Fitting a nanobody to a charged helical site on an ABM domain protein

A surface rich in charged side chains poses an awkward chemical problem, because water already suits it well and a binder has to repay every hydrogen bond it displaces. The target here, an ABM domain-containing protein from an Acidobacteriota bacterium, offers such a site. It is mostly helical, with arginine, lysine, glutamate and aspartate mixed among histidine, proline and phenylalanine.

Target sequence: MDSQLGEAYRGSPTSSSAPPCQWRVPFTIQPKKGANDMFTRVVELTSKSGKSKELANTINEKVVPVLKKQHGFVDEMVLVSDAEPNRILGISFWDTKEDAEQYHREQFPKIHDSVRHLLETEPGVRTFDVHTSTTHRIEAGKAA

Starting nanobody (VHH): EVQLVESGGGLVQAGGSLRLSCVASGITIKNGLSAWYRQPPGNERDWVATIEGGKLYYADSVKGRFTVSRDNAKNTLYLQMNSLEPEDTATYYCWDNKALIWGQGTLVTVSS

The predicted pose of the binder on its target:
Amino acid sequence: MDSQLGEAYRGSPTSSSAPPCQWRVPFTIQPKKGANDMFTRVVELTSKSGKSKELANTINEKVVPVLKKQHGFVDEMVLVSDAEPNRILGISFWDTKEDAEQYHREQFPKIHDSVRHLLETEPGVRTFDVHTSTTHRIEAGKAA
Amino acid sequence: EVQLVESGGGLVQAGGSLRLSCVASGITIKNGLSAWYRQPPGNERDWVATIEGGKLYYADSVKGRFTVSRDNAKNTLYLQMNSLEPEDTATYYCWDNKALIWGQGTLVTVSS
């Protein structure tokens, strides 16, 4: 006589009227160790007029090799804005927040110094816990 | 105008001690990230020590010998250097992460 299995669900989802950020994805492939601790740094850069290609190249030549040697480094993306030609984002992914903070303490001032002459303004650094990631382990050659 | 001014460098015998100061003006360094770096002759600038909030961090090469501290009332960062070795010879710079600036540096020479 009990065809009833329905448990009425309590709890409304949080109702924010702000549109969802495009960074929110419904699921992710979690990294191995430290998956729930995975952390990202977003460095916002504005190049001097006409210097964005040189800035991107300098990041590839001087910054990426340093990142690859850091404990807990996972990945780096360098994004060039399609709408703002001098705007670049350097997005690094780390196993843990402490790994990213150690990198910032030990390397960032030197790295900033190496690119400062190409910048119109000082970089902005923002950090995030990674909630979800589906694609960050794709090798660069396969992602192209 | 935002400035960091290092002082206290000089010539010291191996095994000796020196205290460096970095006076900040135009910015408050309380509770922020402030650091010491050093550039040995002919080499890159290397990290030495950081104070952030109440936490202290040291490069392995100086751990147990150097102490970083901050006097908020004087807006000054310090580096106490003990048991100095010739390999500690360098120009020492302070860095402030809020202003993203270096000081001018102070030379430390450790003789054998």

All structures and binding outcomes here are computed predictions, not measurements. Residues are numbered sequentially along each chain, not by an antibody scheme.

In the starting model, the nanobody uses both its framework and its variable loops, the CDRs. Its Tyr37, Trp95 and Trp102 gather around target Pro109, its Thr50 and Tyr57 lie against target Arg105, and its Trp47 rests on target Glu106. Binder Tyr37 also hydrogen-bonds to the backbone of Arg105, and binder Asn97 to target His104. The backbones of binder Arg45 and Leu100 form hydrogen bonds with target Lys110 and Arg116, respectively. Each candidate is built on the working design, meaning the best so far, and is compared with it.

1. Q: What happens when Y57F in CDR2 is combined with W95E in CDR3? A: The pair is predicted to be severely damaging, and the starting design stays. Before the mutations, Tyr57 lies against target Arg105 and Trp95 against target Pro109. Afterwards the nanobody cannot be placed reliably, so its new contacts are unknown. A carboxylate seems a poor partner for a nonpolar proline ring, but its effect cannot be separated from the loss of the tyrosine hydroxyl.

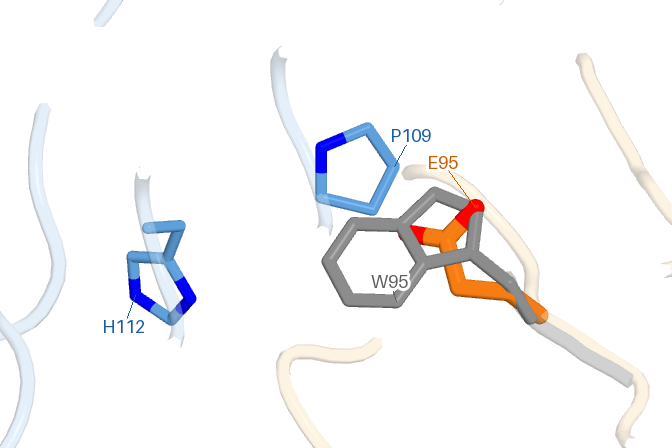
W95E beside target Pro109 and His112, with the candidate laid onto the earlier design's pose (old side chain gray, new one orange, target residues blue). These views use one predicted model apiece and draw its polar contacts as dashes; the text follows the consensus of the predictions, so the two can differ.

2. Q: How does the nanobody fare with L33Y in CDR1 and L100F in CDR3? A: Predicted binding is improved, and both mutations enter the working design. Leu33 only grazes target His104 and Arg105, whereas Tyr33 settles against them. Phe100 keeps the leucine's contact with target Glu122 and its backbone hydrogen bond to Arg116, while also reaching target Phe108, His112 and Pro123. Binder Trp47 gains contact with Arg105 too. The broader rings plausibly cover surface that the leucines leave open, though this candidate cannot divide the credit.

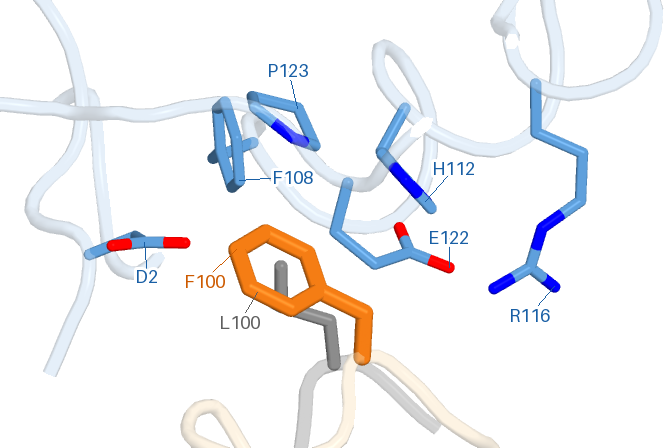
L100F with target Asp2, Phe108, His112, Arg116, Glu122 and Pro123.

3. Q: What does Y33N, a small amide in CDR1, do? A: It is predicted to diminish binding, so Tyr33 stays. The tyrosine leans on target His104 and Arg105, but asparagine only brushes the histidine. It is probably too short to stand in for the ring.

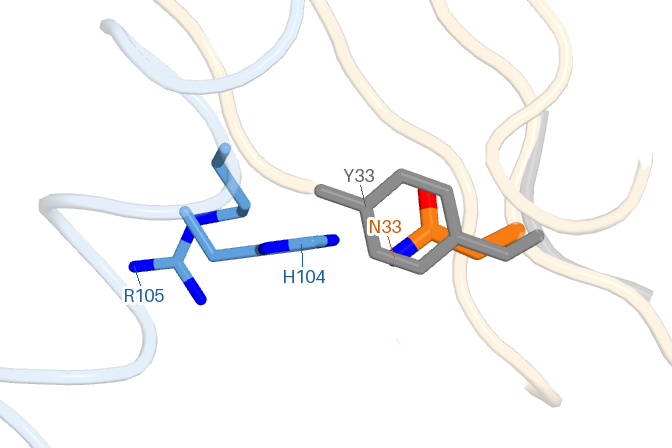
Y33N with target His104 and Arg105.

4. Q: What comes of N97D, which puts a negative charge in CDR3? A: The mutation is predicted to be tolerated, with no clear gain, and the working design keeps Asn97. Both side chains rest against target His104 and hydrogen-bond to it. They are nearly the same shape and each offers an acceptor oxygen, which suggests that the bond matters more here than the charge.

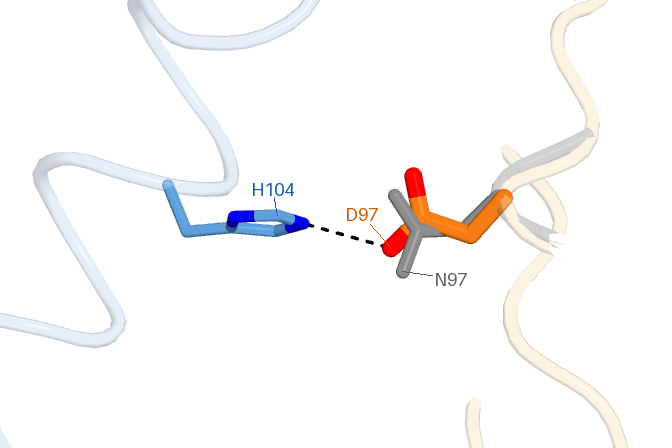
N97D beside target His104, with the old binder laid onto the new pose.

5. Q: How does Y33F, which removes a hydroxyl from CDR1, compare? A: Predicted binding is reduced, and the mutation is dropped. Phenylalanine lies against target His104 and Arg105 just as tyrosine does, so the contacts do not explain the difference. The hydroxyl may simply suit these polar surroundings better than a bare ring edge.

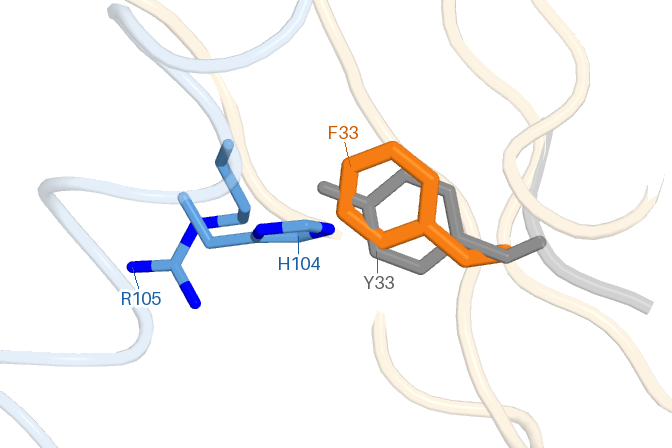
Y33F with target His104 and Arg105.

6. Q: What is the effect of N97T in CDR3? A: It is predicted to be damaging, and Asn97 remains. The asparagine touches and hydrogen-bonds to target His104, while threonine makes no consistent contact with the target. Threonine can form hydrogen bonds, but its hydroxyl sits closer to the backbone than the side-chain oxygens of asparagine or aspartate, and probably falls short.

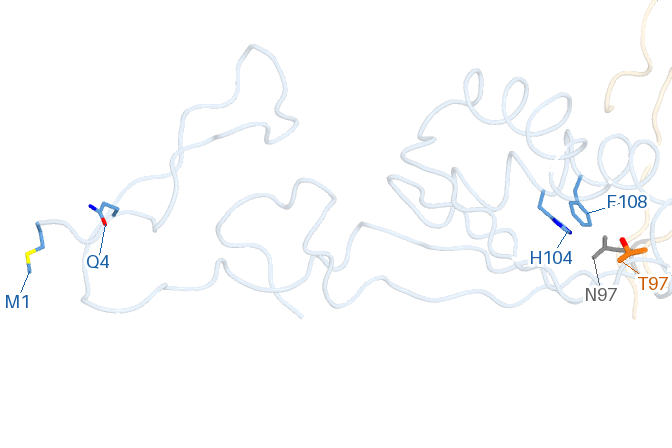
N97T with target Met1, Gln4, His104 and Phe108.

7. Q: What about Y33K, a long, positively charged side chain in CDR1? A: This is predicted to diminish binding sharply, and Tyr33 is retained. Lysine loses the contact with target Arg105 and scarcely meets His104. Asparagine gives up the same contacts at a smaller cost, so the extra penalty may come from bringing a positive charge near the arginine.

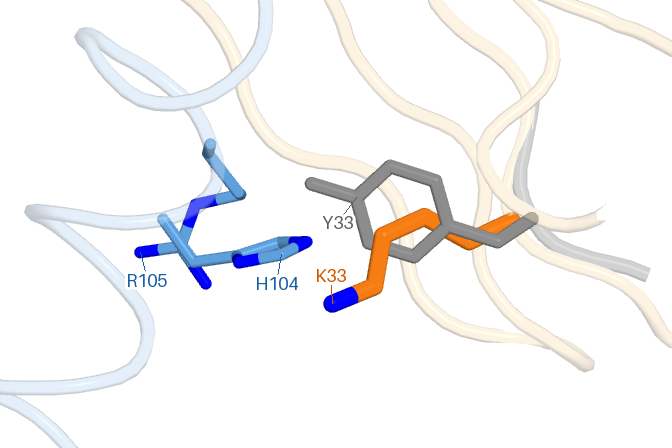
Y33K with target His104 and Arg105.

8. Q: Where does W95T in CDR3 lead? A: Predicted binding is greatly reduced, and Trp95 stays. The tryptophan sits against target Pro109, but with threonine no dependable arrangement of the complex emerges. Proline rings often stack favorably on aromatic faces, and a small side chain offers no such platform. This single mutation suggests that losing Trp95 could also be enough to account for the first candidate's result.

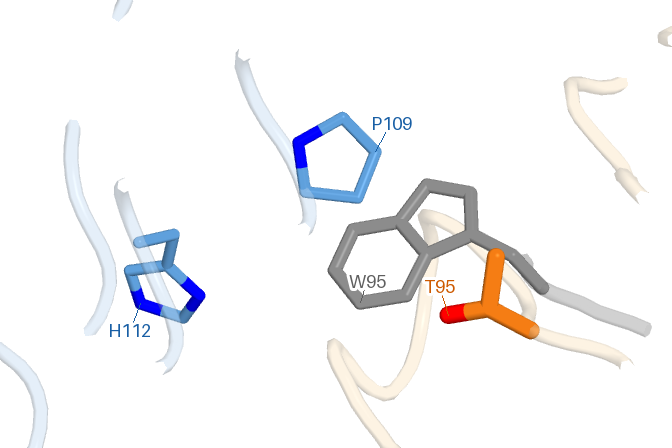
W95T with target Pro109 and His112.

9. Q: How does CDR3 respond to F100T? A: The mutation is predicted to be highly damaging and is set aside. Phe100 nestles among target Phe108, His112, Glu122 and Pro123, whereas the threonine candidate's position on the target is too uncertain to describe. A small polar group presumably cannot fill the space among those side chains.

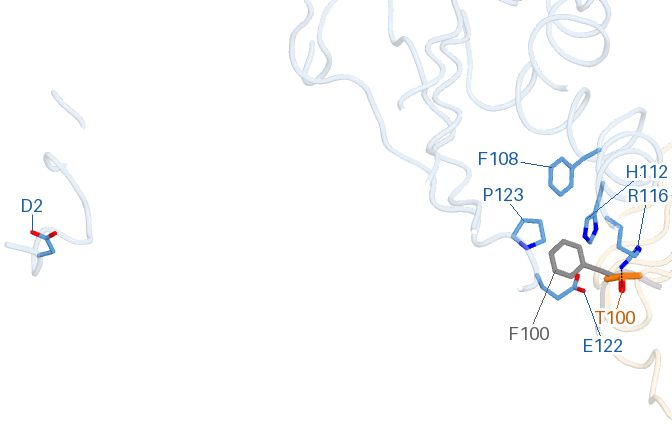
F100T with target Asp2, Phe108, His112, Arg116, Glu122 and Pro123.

10. Q: What follows from T50S, the removal of a methyl group in CDR2? A: Predicted binding is strongly reduced, so Thr50 is kept. Threonine presses against target Arg105, which serine hardly reaches. Elsewhere, binder Tyr33 gains a hydrogen bond to the Arg105 backbone but comes away from target His104, and binder Trp102 loses a hydrogen bond that it makes to target Asp113 in the working design. The methyl may help seat the wider interface, and the new bond does not appear to compensate.

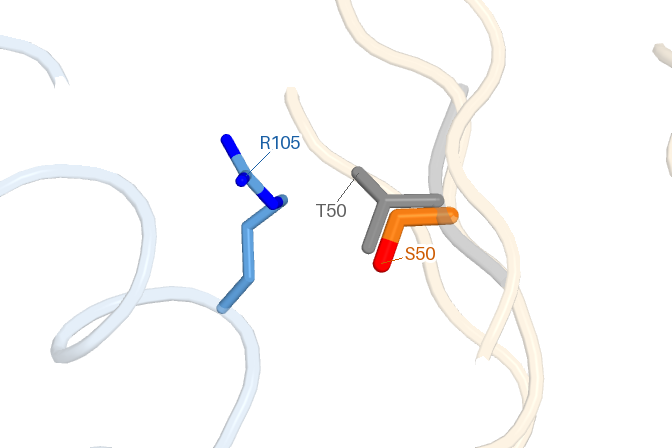
T50S with target Arg105.

11. Q: What do Y57T in CDR2 and N97S in CDR3 do together? A: They are predicted to diminish binding greatly, and neither is carried forward. In the working design, Tyr57 meets target Arg105 and Asn97 bonds to target His104. The candidate gives no trustworthy pose for comparison. Both replacements are shorter and could lose their partners, but the blame cannot be assigned to either alone.

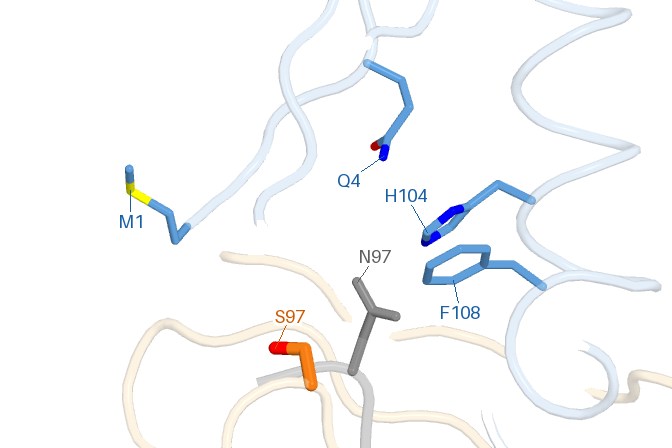
N97S with target Met1, Gln4, His104 and Phe108.

12. Q: How does Y57E, an acidic side chain in CDR2, turn out? A: It is predicted to be very damaging, and Tyr57 stays. Like tyrosine, glutamate lies against target Arg105, but no salt bridge appears. The nanobody shifts, and its Glu52 ends up near target Glu101. Repulsion between those acids, along with the loss of a flat ring beside the arginine, may explain the result.

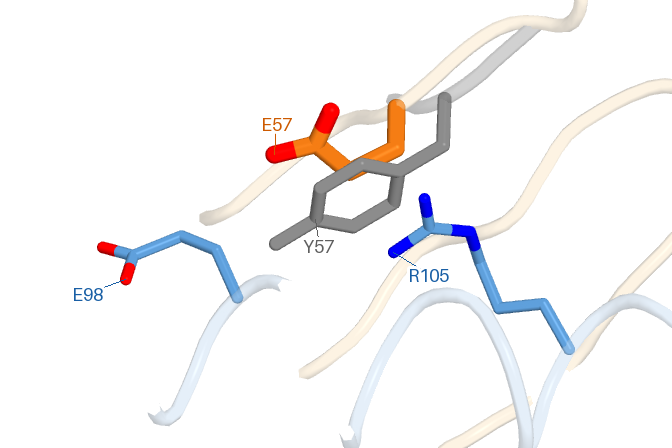
Y57E with target Glu98 and Arg105.

13. Q: What does S34L, a larger and nonpolar residue in CDR1, bring? A: It is predicted to boost binding, and Leu34 joins the working design. Neither serine nor leucine touches the target consistently, so the contacts offer no explanation. Leucine might improve packing within the nanobody and steady the neighboring Tyr33, but that is conjecture.

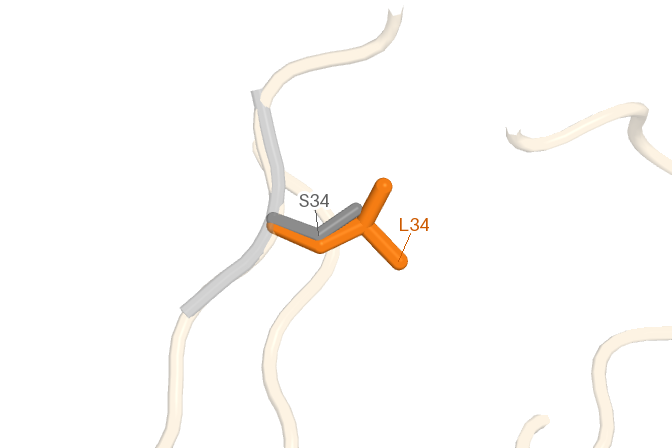
S34L, with no target residue close enough to be drawn.

14. Q: What is the result of I101V, which trims a carbon from CDR3? A: Predicted binding is essentially unchanged, and Ile101 stays. Neither residue has a lasting contact with the target. Both are branched and nonpolar, so valine probably fills much the same role within the nanobody.

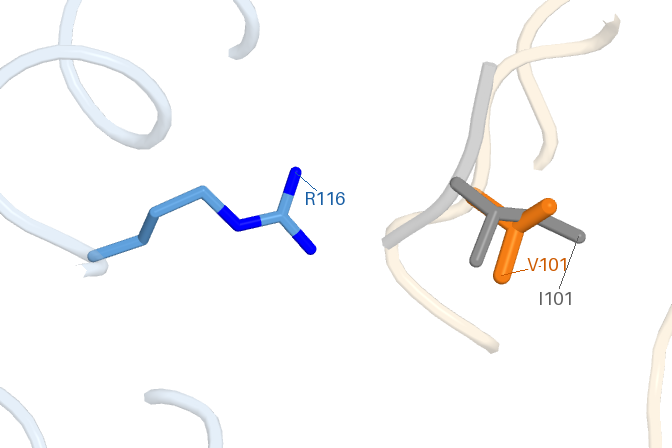
I101V with target Arg116.

15. Q: How does N97Q, a longer amide in CDR3, perform? A: The mutation is predicted to be advantageous and becomes part of the working design. Glutamine preserves the hydrogen bond to target His104, although it no longer rests against that residue as asparagine does. No added contact accounts for the gain. The extra methylene may let the amide bond at a more comfortable distance or angle.

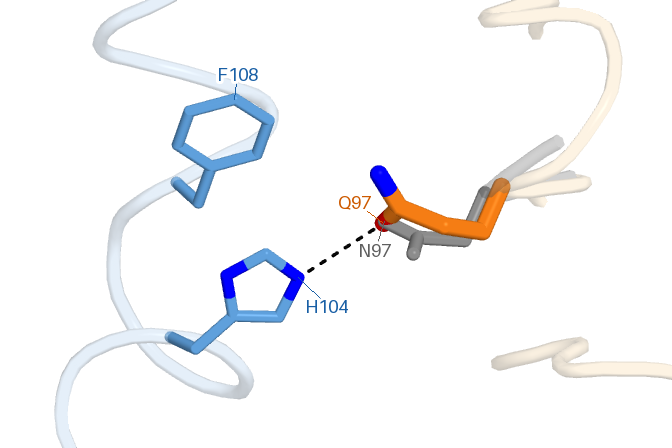
N97Q with target His104 and Phe108.

16. Q: What happens with F100I, a branched nonpolar side chain in CDR3? A: It is predicted to diminish binding, so Phe100 remains. Isoleucine still touches target His112 and Glu122, but loses Phe108, Pro123 and the backbone hydrogen bond to Arg116. Binder Trp95 picks up contact with Phe108, apparently without making up the difference. The penalty is milder than with threonine, suggesting that nonpolar bulk helps here and a broad ring helps more.

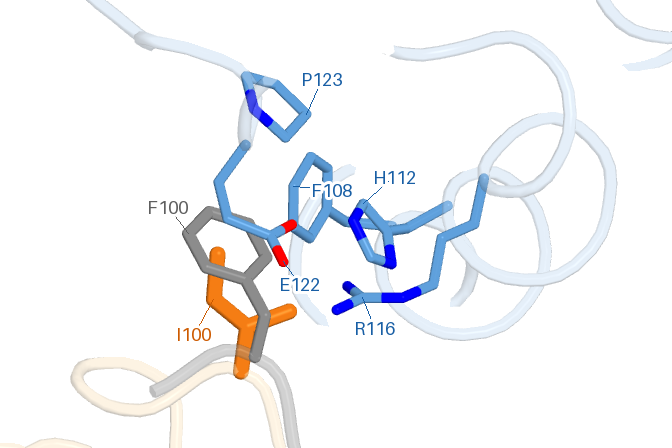
F100I with target Phe108, His112, Arg116, Glu122 and Pro123.

The best design overall carries L33Y, S34L, N97Q and L100F. Its predicted binding is greatly improved over the start, and its interface is modelled with confidence.

Final nanobody: EVQLVESGGGLVQAGGSLRLSCVASGITIKNGYLAWYRQPPGNERDWVATIEGGKLYYADSVKGRFTVSRDNAKNTLYLQMNSLEPEDTATYYCWDQKAFIWGQGTLVTVSS

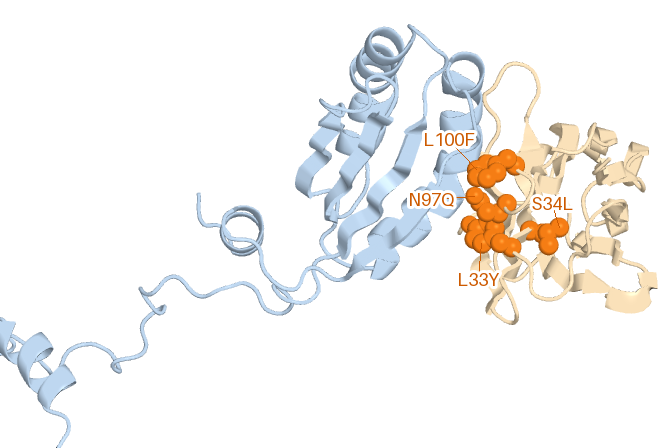
The whole final complex, with the target pale blue, the binder pale orange and the side chains that differ from the start shown as orange spheres.

The predictions favor a binder that meets this charged site largely with aromatic rings. They prefer tryptophan at binder position 95, against target Pro109, and phenylalanine at 100, among target Phe108, His112, Glu122 and Pro123. At 33 they prefer tyrosine, hydroxyl included, which rests on target His104 in the final model. Beside target Arg105 they favor Tyr57 and the methyl-bearing Thr50. The binder's framework residues Tyr37, Arg45, Trp47 and Trp102 complete the modelled interface, though no candidate tests them.

At binder position 97, the predictions favor a polar side chain long enough to hydrogen-bond to target His104, with glutamine ahead of asparagine and aspartate. Away from direct contact, they prefer leucine to serine at 34 and make little distinction between isoleucine and valine at 101. They argue against shrinking the residues at 33, 50, 95 and 100, against threonine at 97, and against either charge tried near target Arg105: lysine at 33 or glutamate at 57.